# Substitutions in a minibinder against a DJ-1/PfpI domain

Target, a DJ-1/PfpI domain-containing protein from Ecdysozoa: MSPPKTALLILADGAEEMEAVISTDVLRRGGVEVTIAGLNGAGTVTCARKTKITPDAALKDVQSKTFDVVVLPGGQPGSNSLAAVRTIHVLDKEDPGV

Starting design, an 89-residue minibinder: VEIPDFEFDLSRPGSEVSVPLPRLRATLRLRHERRRIDGADFHVFSISLIRGGRAEPRLPVLSRPGSASEEAVVEMVERIFRIKARALQ

A model of the two together, with the target as the first chain:
């Protein structure tokens, strides 16, 4: 039995909601466990076209987990979004010790 | 504007497909590349708006090679690309 397929979608104010929702929908239909993580906390995010989306969790609370896929919808602060991706380290950043 | 059928060969270093957006005087580009990040290889997909020779904010997707999620990721980026292309025409 193969391990579960997992994805992290990082969501911040100004995100392109079309990209966030379609990514989540298609990945979940494909059997991928998608976590929508709020870049700045678990509070409701106001997207580029004013759609309000409540994340599943704050990024800081899930960033130690490993994910097979990381998605950064457009419209968010560009360099901050990329920095967030590097911080979580898609492969595995769980530190088993200290 | 007709969006061509395309298939990515994920074993290659990279490939892309583009459609013109005449109303915006721009091009929408879906790109796949293999990139080494911290000593590991990744599939990187991005959808970028190219205007005046500049790539504007994009949808980066990073995926582990050999993951069972690859088919779903490819379907996801293709779907977003096609919908964005139609919406921006």
């Amino acid at each position: 039995m193969s391990p579960p397929k997992t994805a992290l979608l990082i969501l911040a104010d100004g995100a392109e909601e079309m990209e966030a929702v379609i990514s989540t929908d298609v990945l979940r239909r494909g059997g991928v466990e998608v976590t929508i993580a709020g870049l700045n906390g678990a509070g409701t995010v106001t997207c580029a076209r004013k759609t309000k989306i409540t994340p599943d969790a704050a990024l800081k609370d899930v960033q130690s987990k490993t994910f097979d896929v990381v998605v950064l919808p457009g419209g968010q602060p560009g360099s901050n979004s990329l920095a967030a991706v590097r911080t979580i380290h898609v492969l595995d950043k769980e530190d088993p010790g200290v | 504007v007709e969006i061509p059928d395309f298939e990515f060969d994920l074993s290659r270093p990279g490939s892309e497909v583009s459609v013109p957006l005449p109303r915006l005087r721009a091009t929408l580009r879906l790109r796949h590349e293999r990139r080494r990040i911290d000593g590991a290889d990744f599939h990187v997909f991005s959808i970028s708006l190219i205007r005046g020779g500049r790539a504007e904010p994009r949808l980066p997707v990073l995926s582990r090679p050999g993951s069972a999620s690859e088919e779903a990721v490819v379907e996801m980026v293709e779907r977003i690309f096609r919908i964005k292309a139609r919406a921006l025409q």

## The site

The binder's fourth strand pairs with the target strand spanning V69 to L72, and the following loop hydrogen-bonds to the backbone of target D68. The binder's helix lies against target M18, E19, I22, S23, V26 and L27, a largely nonpolar face on which E19 forms a salt bridge with binder K84.

All structures and outcomes here are predictions, and none rests on measurement. Each trial modifies the current lead, initially the starting design, and its substitutions carry forward only if it improves on that lead.

## Trial 1: M76I

M76I appears strongly detrimental to predicted binding. From the binder's helix, M76 reaches target S23, V26, L27 and V71, whereas the variant has no reliable docked position. Isoleucine is also hydrophobic, but its shorter, branched side chain probably cannot follow methionine's path among these residues.

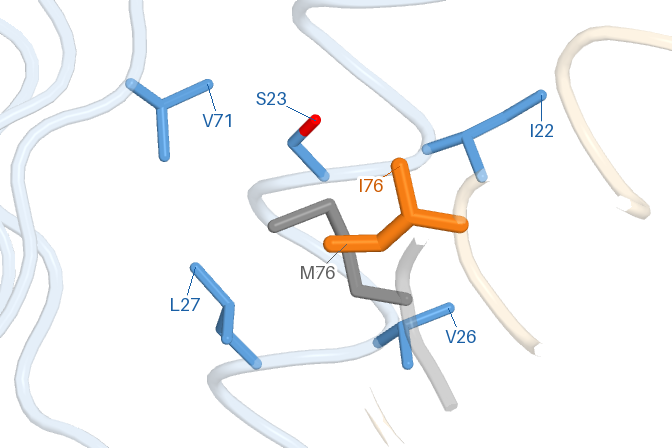
M76I overlaid on the lead's pose, with the old side chain gray, the new one orange, and target S23, V26, L27 and V71 blue. Only one of the repeated predictions is pictured each time, with dashes for its possible hydrogen bonds; the discussion ignores those that don't recur across predictions.

## Trial 2: M76E

The M76E variant is predicted to associate far less readily than the current lead, and its placement is uncertain. Glutamate is unbranched near the backbone, like methionine, but would bring a charge against target V26, L27 and V71. Together, these trials suggest that the position needs both flexible reach and nonpolar character.

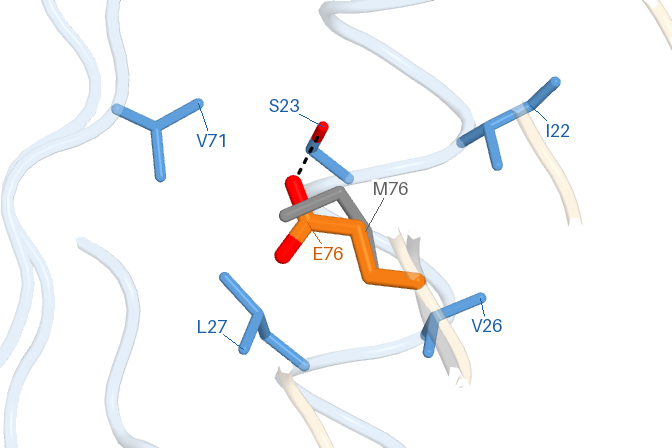
M76E with target I22, S23, V26, L27 and V71.

## Trial 3: V61I

V61I lowers the predicted affinity. Either side chain at this binder strand position rests against target V71, so the added carbon finds no new partner. Elsewhere, binder D38 gains contact with target H89, and binder L62 with target I88. These contacts do not explain the decline.

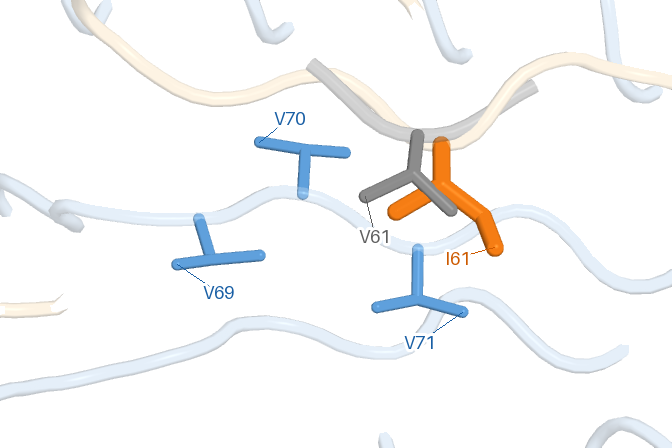
V61I with target V69, V70 and V71.

## Trial 4: K84W

With K84W, the binder is expected to grip the target much less well. K84, in the binder's helix, lies against target M18 and E19 and pairs with the latter's charge. Tryptophan cannot form that salt bridge and adds a bulky ring, and either change may explain why the variant lacks a dependable pose.

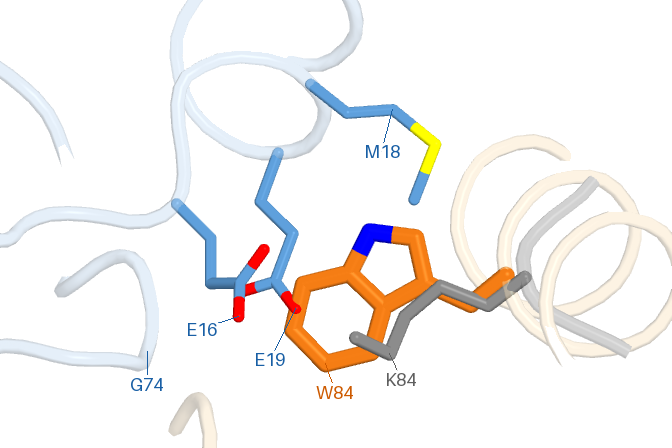
K84W overlaid on the lead's pose, with target E16, M18, E19 and G74.

## Trial 5: R64Y

R64Y appears highly unfavorable for modelled binding. Binder R64, in the loop after the paired strand, contacts target D68 and shares a backbone hydrogen bond with it. The tyrosine variant cannot be placed with confidence. A rigid, neutral ring may suit this acidic neighborhood less well than a flexible, positive chain.

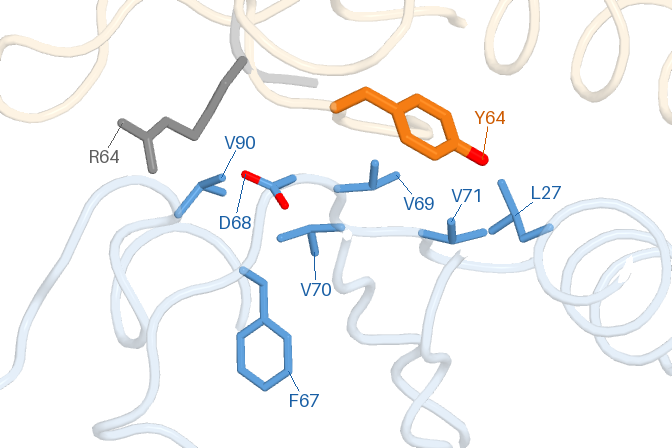
R64Y overlaid on the lead's pose, with target F67, D68, V69 and V90.

## Trial 6: A40S, F42Y and I80A

The variant carrying A40S, F42Y and I80A is predicted to associate much less readily than the current lead. Binder strand positions 40 and 42 have no stable target contact before or after. In the helix, I80 covers target E19, I22 and S23, but alanine only grazes I22. Contact with target M18 passes from binder K84 to I83. Lost packing at 80 is a plausible cause, although that substitution is not tested alone.

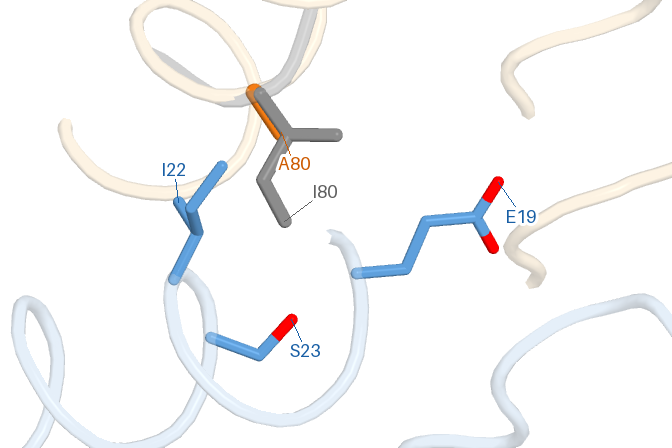
I80A with target E19, I22 and S23.

## Trial 7: R64M

R64M reduces the computed affinity. Methionine preserves both the contact and the backbone hydrogen bond with target D68, and binder I83 gains contact with target M18. Since the local contacts survive, the decline may reflect the removal of positive charge near the target's aspartate.

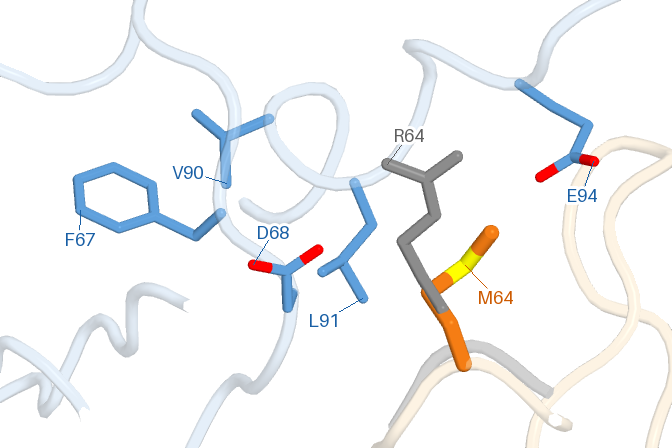
R64M with target F67, D68, V90 and L91.

## Trial 8: V61L, R79M and K84V

With V61L, R79M and K84V, the binder's predicted grip is far weaker. The original residues meet target V71, V26 and the M18–E19 pair, respectively, and the variant has no trustworthy pose. As in trial 4, the charge partner of target E19 is removed, but the three effects cannot be separated.

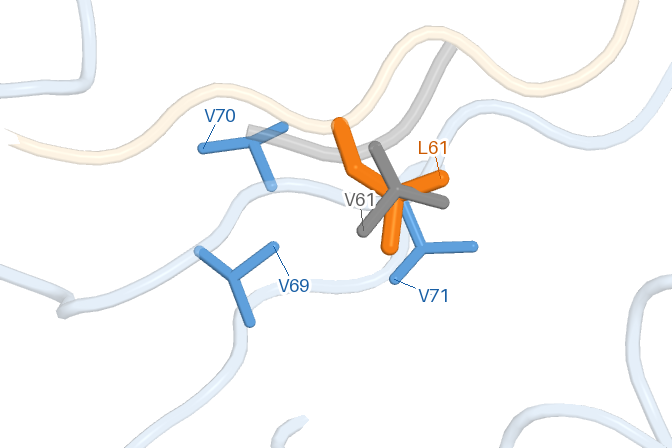
V61L with target V69, V70 and V71.

## Trial 9: R64W

R64W appears very damaging to predicted binding. Tryptophan lies against target D92 and gives up both the contact and the backbone hydrogen bond with target D68. Binder A68 also loses target K5, and binder I80 loses target E19. Both aromatic replacements fare worse than methionine, suggesting that a ring disturbs this loop beyond the cost of losing the charge.

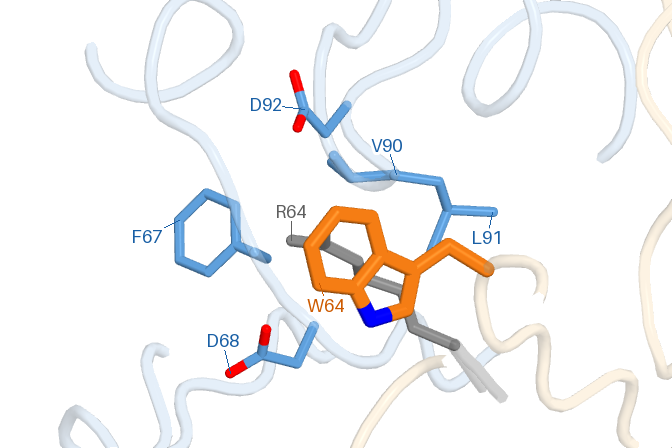
R64W with target D68, V90, L91 and D92.

## Trial 10: R64K, A68P and E75L

Combining R64K, A68P and E75L gives a variant expected to associate far less readily than the current lead. Lysine keeps the charge but only brushes target D68, without the backbone hydrogen bond. Binder P68 still meets target K5, and binder L75 still meets target V26, while target M18 exchanges binder K84 for I83. Lysine's shorter reach or proline's rigidity could unsettle the loop, but neither is isolated.

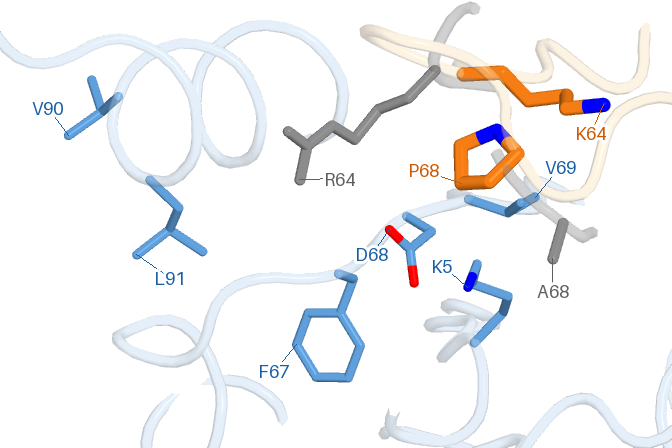
R64K and A68P with target K5, F67, D68 and V69.

## Trial 11: A72W

A72W sharply lowers the predicted affinity. A72, in the binder's helix, makes only glancing contact with target V26, L27, G30 and V32. Tryptophan might seem able to fill that gap, yet the variant has no well-defined placement. The space is probably too shallow for so large a ring.

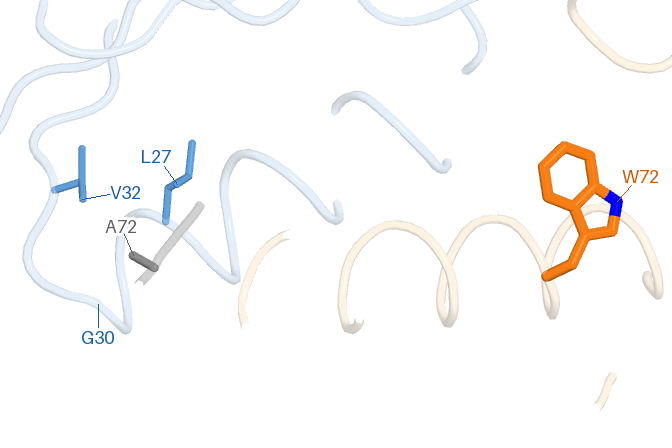
A72W overlaid on the lead's pose, with target L27, G30 and V32.

## Trial 12: V61L, S69D and M76W

With V61L, S69D and M76W, the modelled binder holds the target much more weakly. No reliable pose emerges to show what becomes of the contacts from binder V61 to target V71, binder S69 to target K5, or binder M76 to the target helix. Losing methionine is a reasonable suspect given trials 1 and 2, though the other substitutions may contribute.

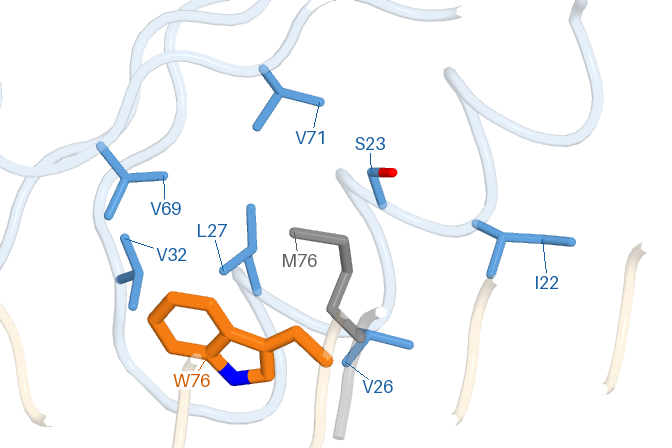
M76W with target S23, V26, L27, V32 and V71.

## Trial 13: L59P

L59P appears severely detrimental to computed binding. Binder L59 sits near the start of the paired strand, against target E19 and P73, and the variant's position is unresolved. Proline shortens the side chain and constrains the backbone, which may spoil both this packing and the adjacent strand pairing.

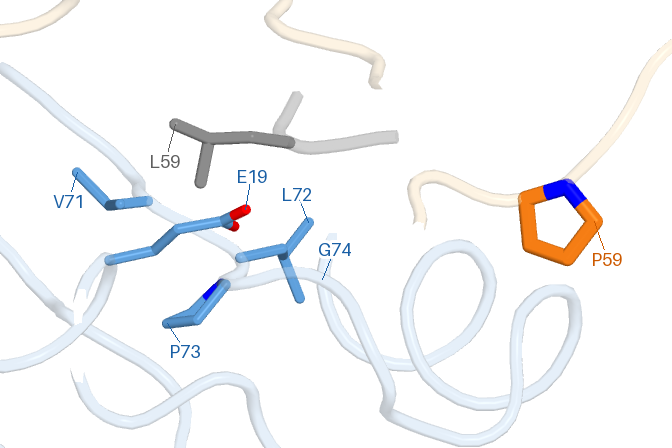
L59P overlaid on the lead's pose, with target E19, L72 and P73.

## Trial 14: A40L, L62H and S67Y

The A40L, L62H and S67Y variant is predicted to associate much less readily than the current lead. Binder H62 keeps the backbone hydrogen bond to target V70 but loses leucine's contacts with target V85 and V90. Binder Y67 meets target K5 and D68, where serine only skimmed D68, and position 40 remains out of steady contact. The pose shifts, and binder A68 leaves target K5. A polar ring may suit the valines poorly, but it is not tested alone.

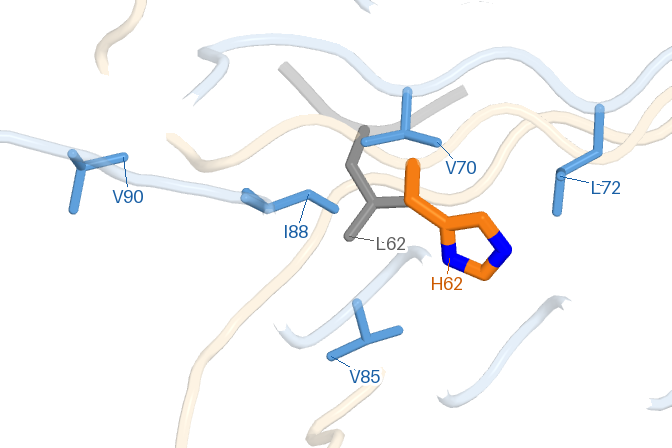
L62H with target V70, V85, I88 and V90.

## Trial 15: S63F, I80V and I83A

S63F, I80V and I83A together raise the predicted affinity, and this variant becomes the current lead. On the binder's strand, phenylalanine settles against target V69, which serine scarcely reached. In the helix, V80 keeps target E19 and I22 but releases S23, while A83 only grazes target M18 and I22. Binder K84 gains a salt bridge with target E16 and binder A87 meets target M18, although binder R64 loses its backbone hydrogen bond to target D68. Added nonpolar coverage and a closer-seated helix are both possible explanations.

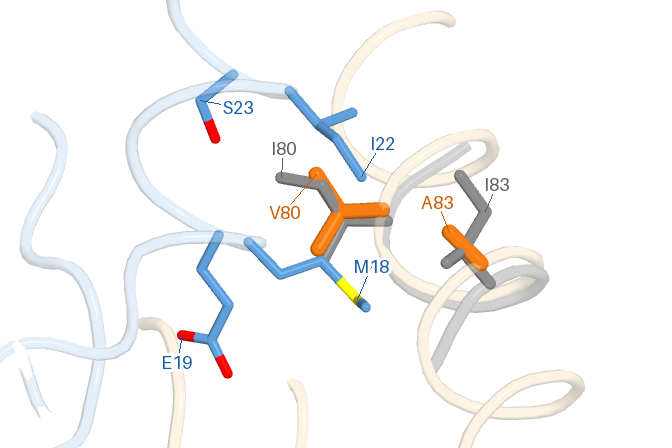
I80V and I83A with target M18, E19, I22 and S23.

## Trial 16: P60I

With P60I, the binder is expected to grip the target better, and the substitution joins the current lead. Both residues contact target L72 and share a backbone hydrogen bond with it, so the contacts alone do not explain the gain. Isoleucine favors strands and restores the backbone NH that proline lacks, which may steady the pairing.

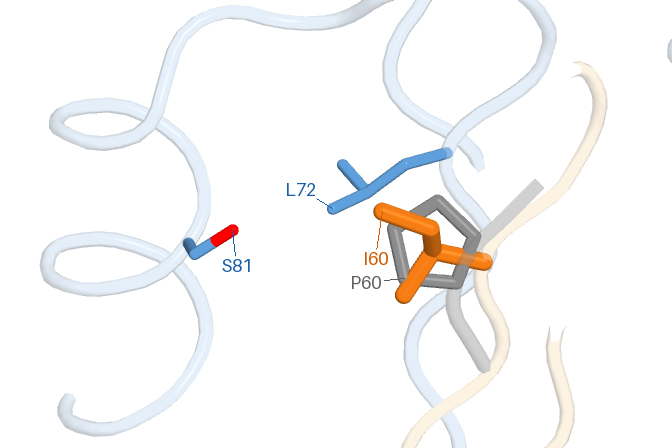
P60I with target L72 and S81.

## Trial 17: A68L

A68L appears inconsequential for predicted binding and is not retained. Alanine in this binder loop rests against target K5, whereas leucine only brushes it. Binder S69 gains a hydrogen bond to target D68. The changes may offset each other, and the larger side chain finds no new nonpolar partner.

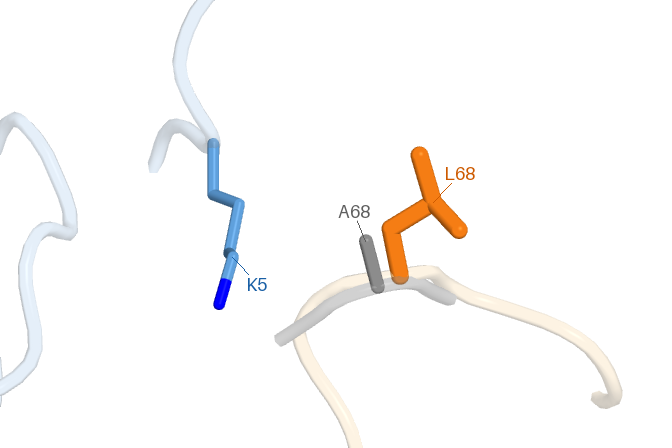
A68L with target K5.

## Trial 18: F42I, L59F and A87E

The variant with F42I, L59F and A87E is predicted to associate about as readily as the current lead and is not carried forward. Binder F59 adds target V71 and P73 to the existing E19 contact, but binder I42 largely gives up phenylalanine's contact with target I88. Binder E87 keeps target M18 and forms a salt bridge with target R49, while approaching the like-charged target E16. Binder R64 regains its backbone hydrogen bond to target D68, and binder S69 meets target K5. Gains and losses may cancel.

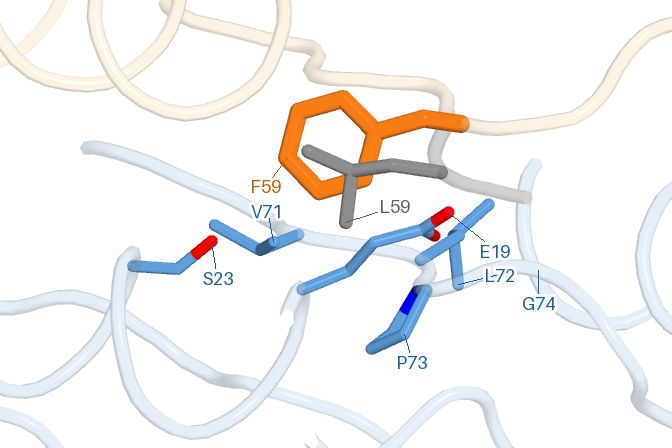
L59F with target E19, V71, L72 and P73.

## Trial 19: D38Q, V61W and V73I

D38Q, V61W and V73I together increase the computed affinity and are kept. Where binder V61 reached only target V71, tryptophan spans target S23, L27, V69 and V71 and hydrogen-bonds to S23. Binder I73 adds target P4 to its V69 contact, and binder Q38 meets target V85, where aspartate had no stable partner.

The pose shifts. Binder R64 forms a salt bridge with target D92, and binder A68 trades target K5 for a backbone hydrogen bond with target S2. Binder R58 loses a backbone hydrogen bond to target G74, binder E75 leaves target V26, and binder E56 nears the like-charged target E16. Tryptophan may bridge the target's strand and helix as isoleucine did not in trial 3, but the lead has also changed since then, and the credit belongs to the combination.

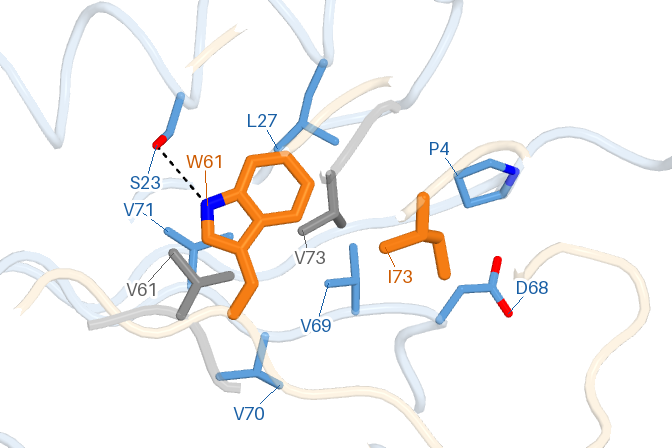
V61W and V73I with target P4, S23, L27, V69 and V71.

## The resulting design

The best design overall carries D38Q, P60I, V61W, S63F, V73I, I80V and I83A. It is predicted to bind far better than the starting design, and its interface is modelled with confidence.

Final sequence: VEIPDFEFDLSRPGSEVSVPLPRLRATLRLRHERRRIQGADFHVFSISLIRGGRAEPRLIWLFRPGSASEEAIVEMVERVFRAKARALQ

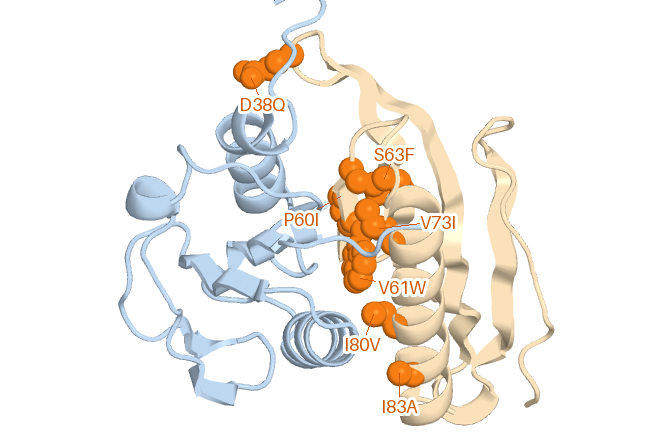
The final complex, with the target pale blue, the binder pale orange and side chains that differ from the start as orange spheres.

## What the predictions favor

The predictions favor a binder strand that pairs with target V70 and L72 and presents hydrophobic side chains. Isoleucine is preferred over proline at binder position 60, and leucine is retained at 59 and 62. Tryptophan at 61 and phenylalanine at 63 cover the surface around target V69, although each is supported only in combination.

On the binder's helix, the favored residues are a flexible, nonpolar methionine at 76 against target V26 and L27, a small side chain at 72, and lysine at 84 opposite target E19. Valine at 80 and alanine at 83 are compatible with target I22. In the loop, arginine is preferred at 64, near target D68 and D92.

The changes to avoid are proline at binder position 59, aromatic rings at 64, tryptophan at 72 or 84, and a branched or charged replacement at 76. Histidine at 62 and alanine at 80 are also suspect, though each is seen only alongside other substitutions.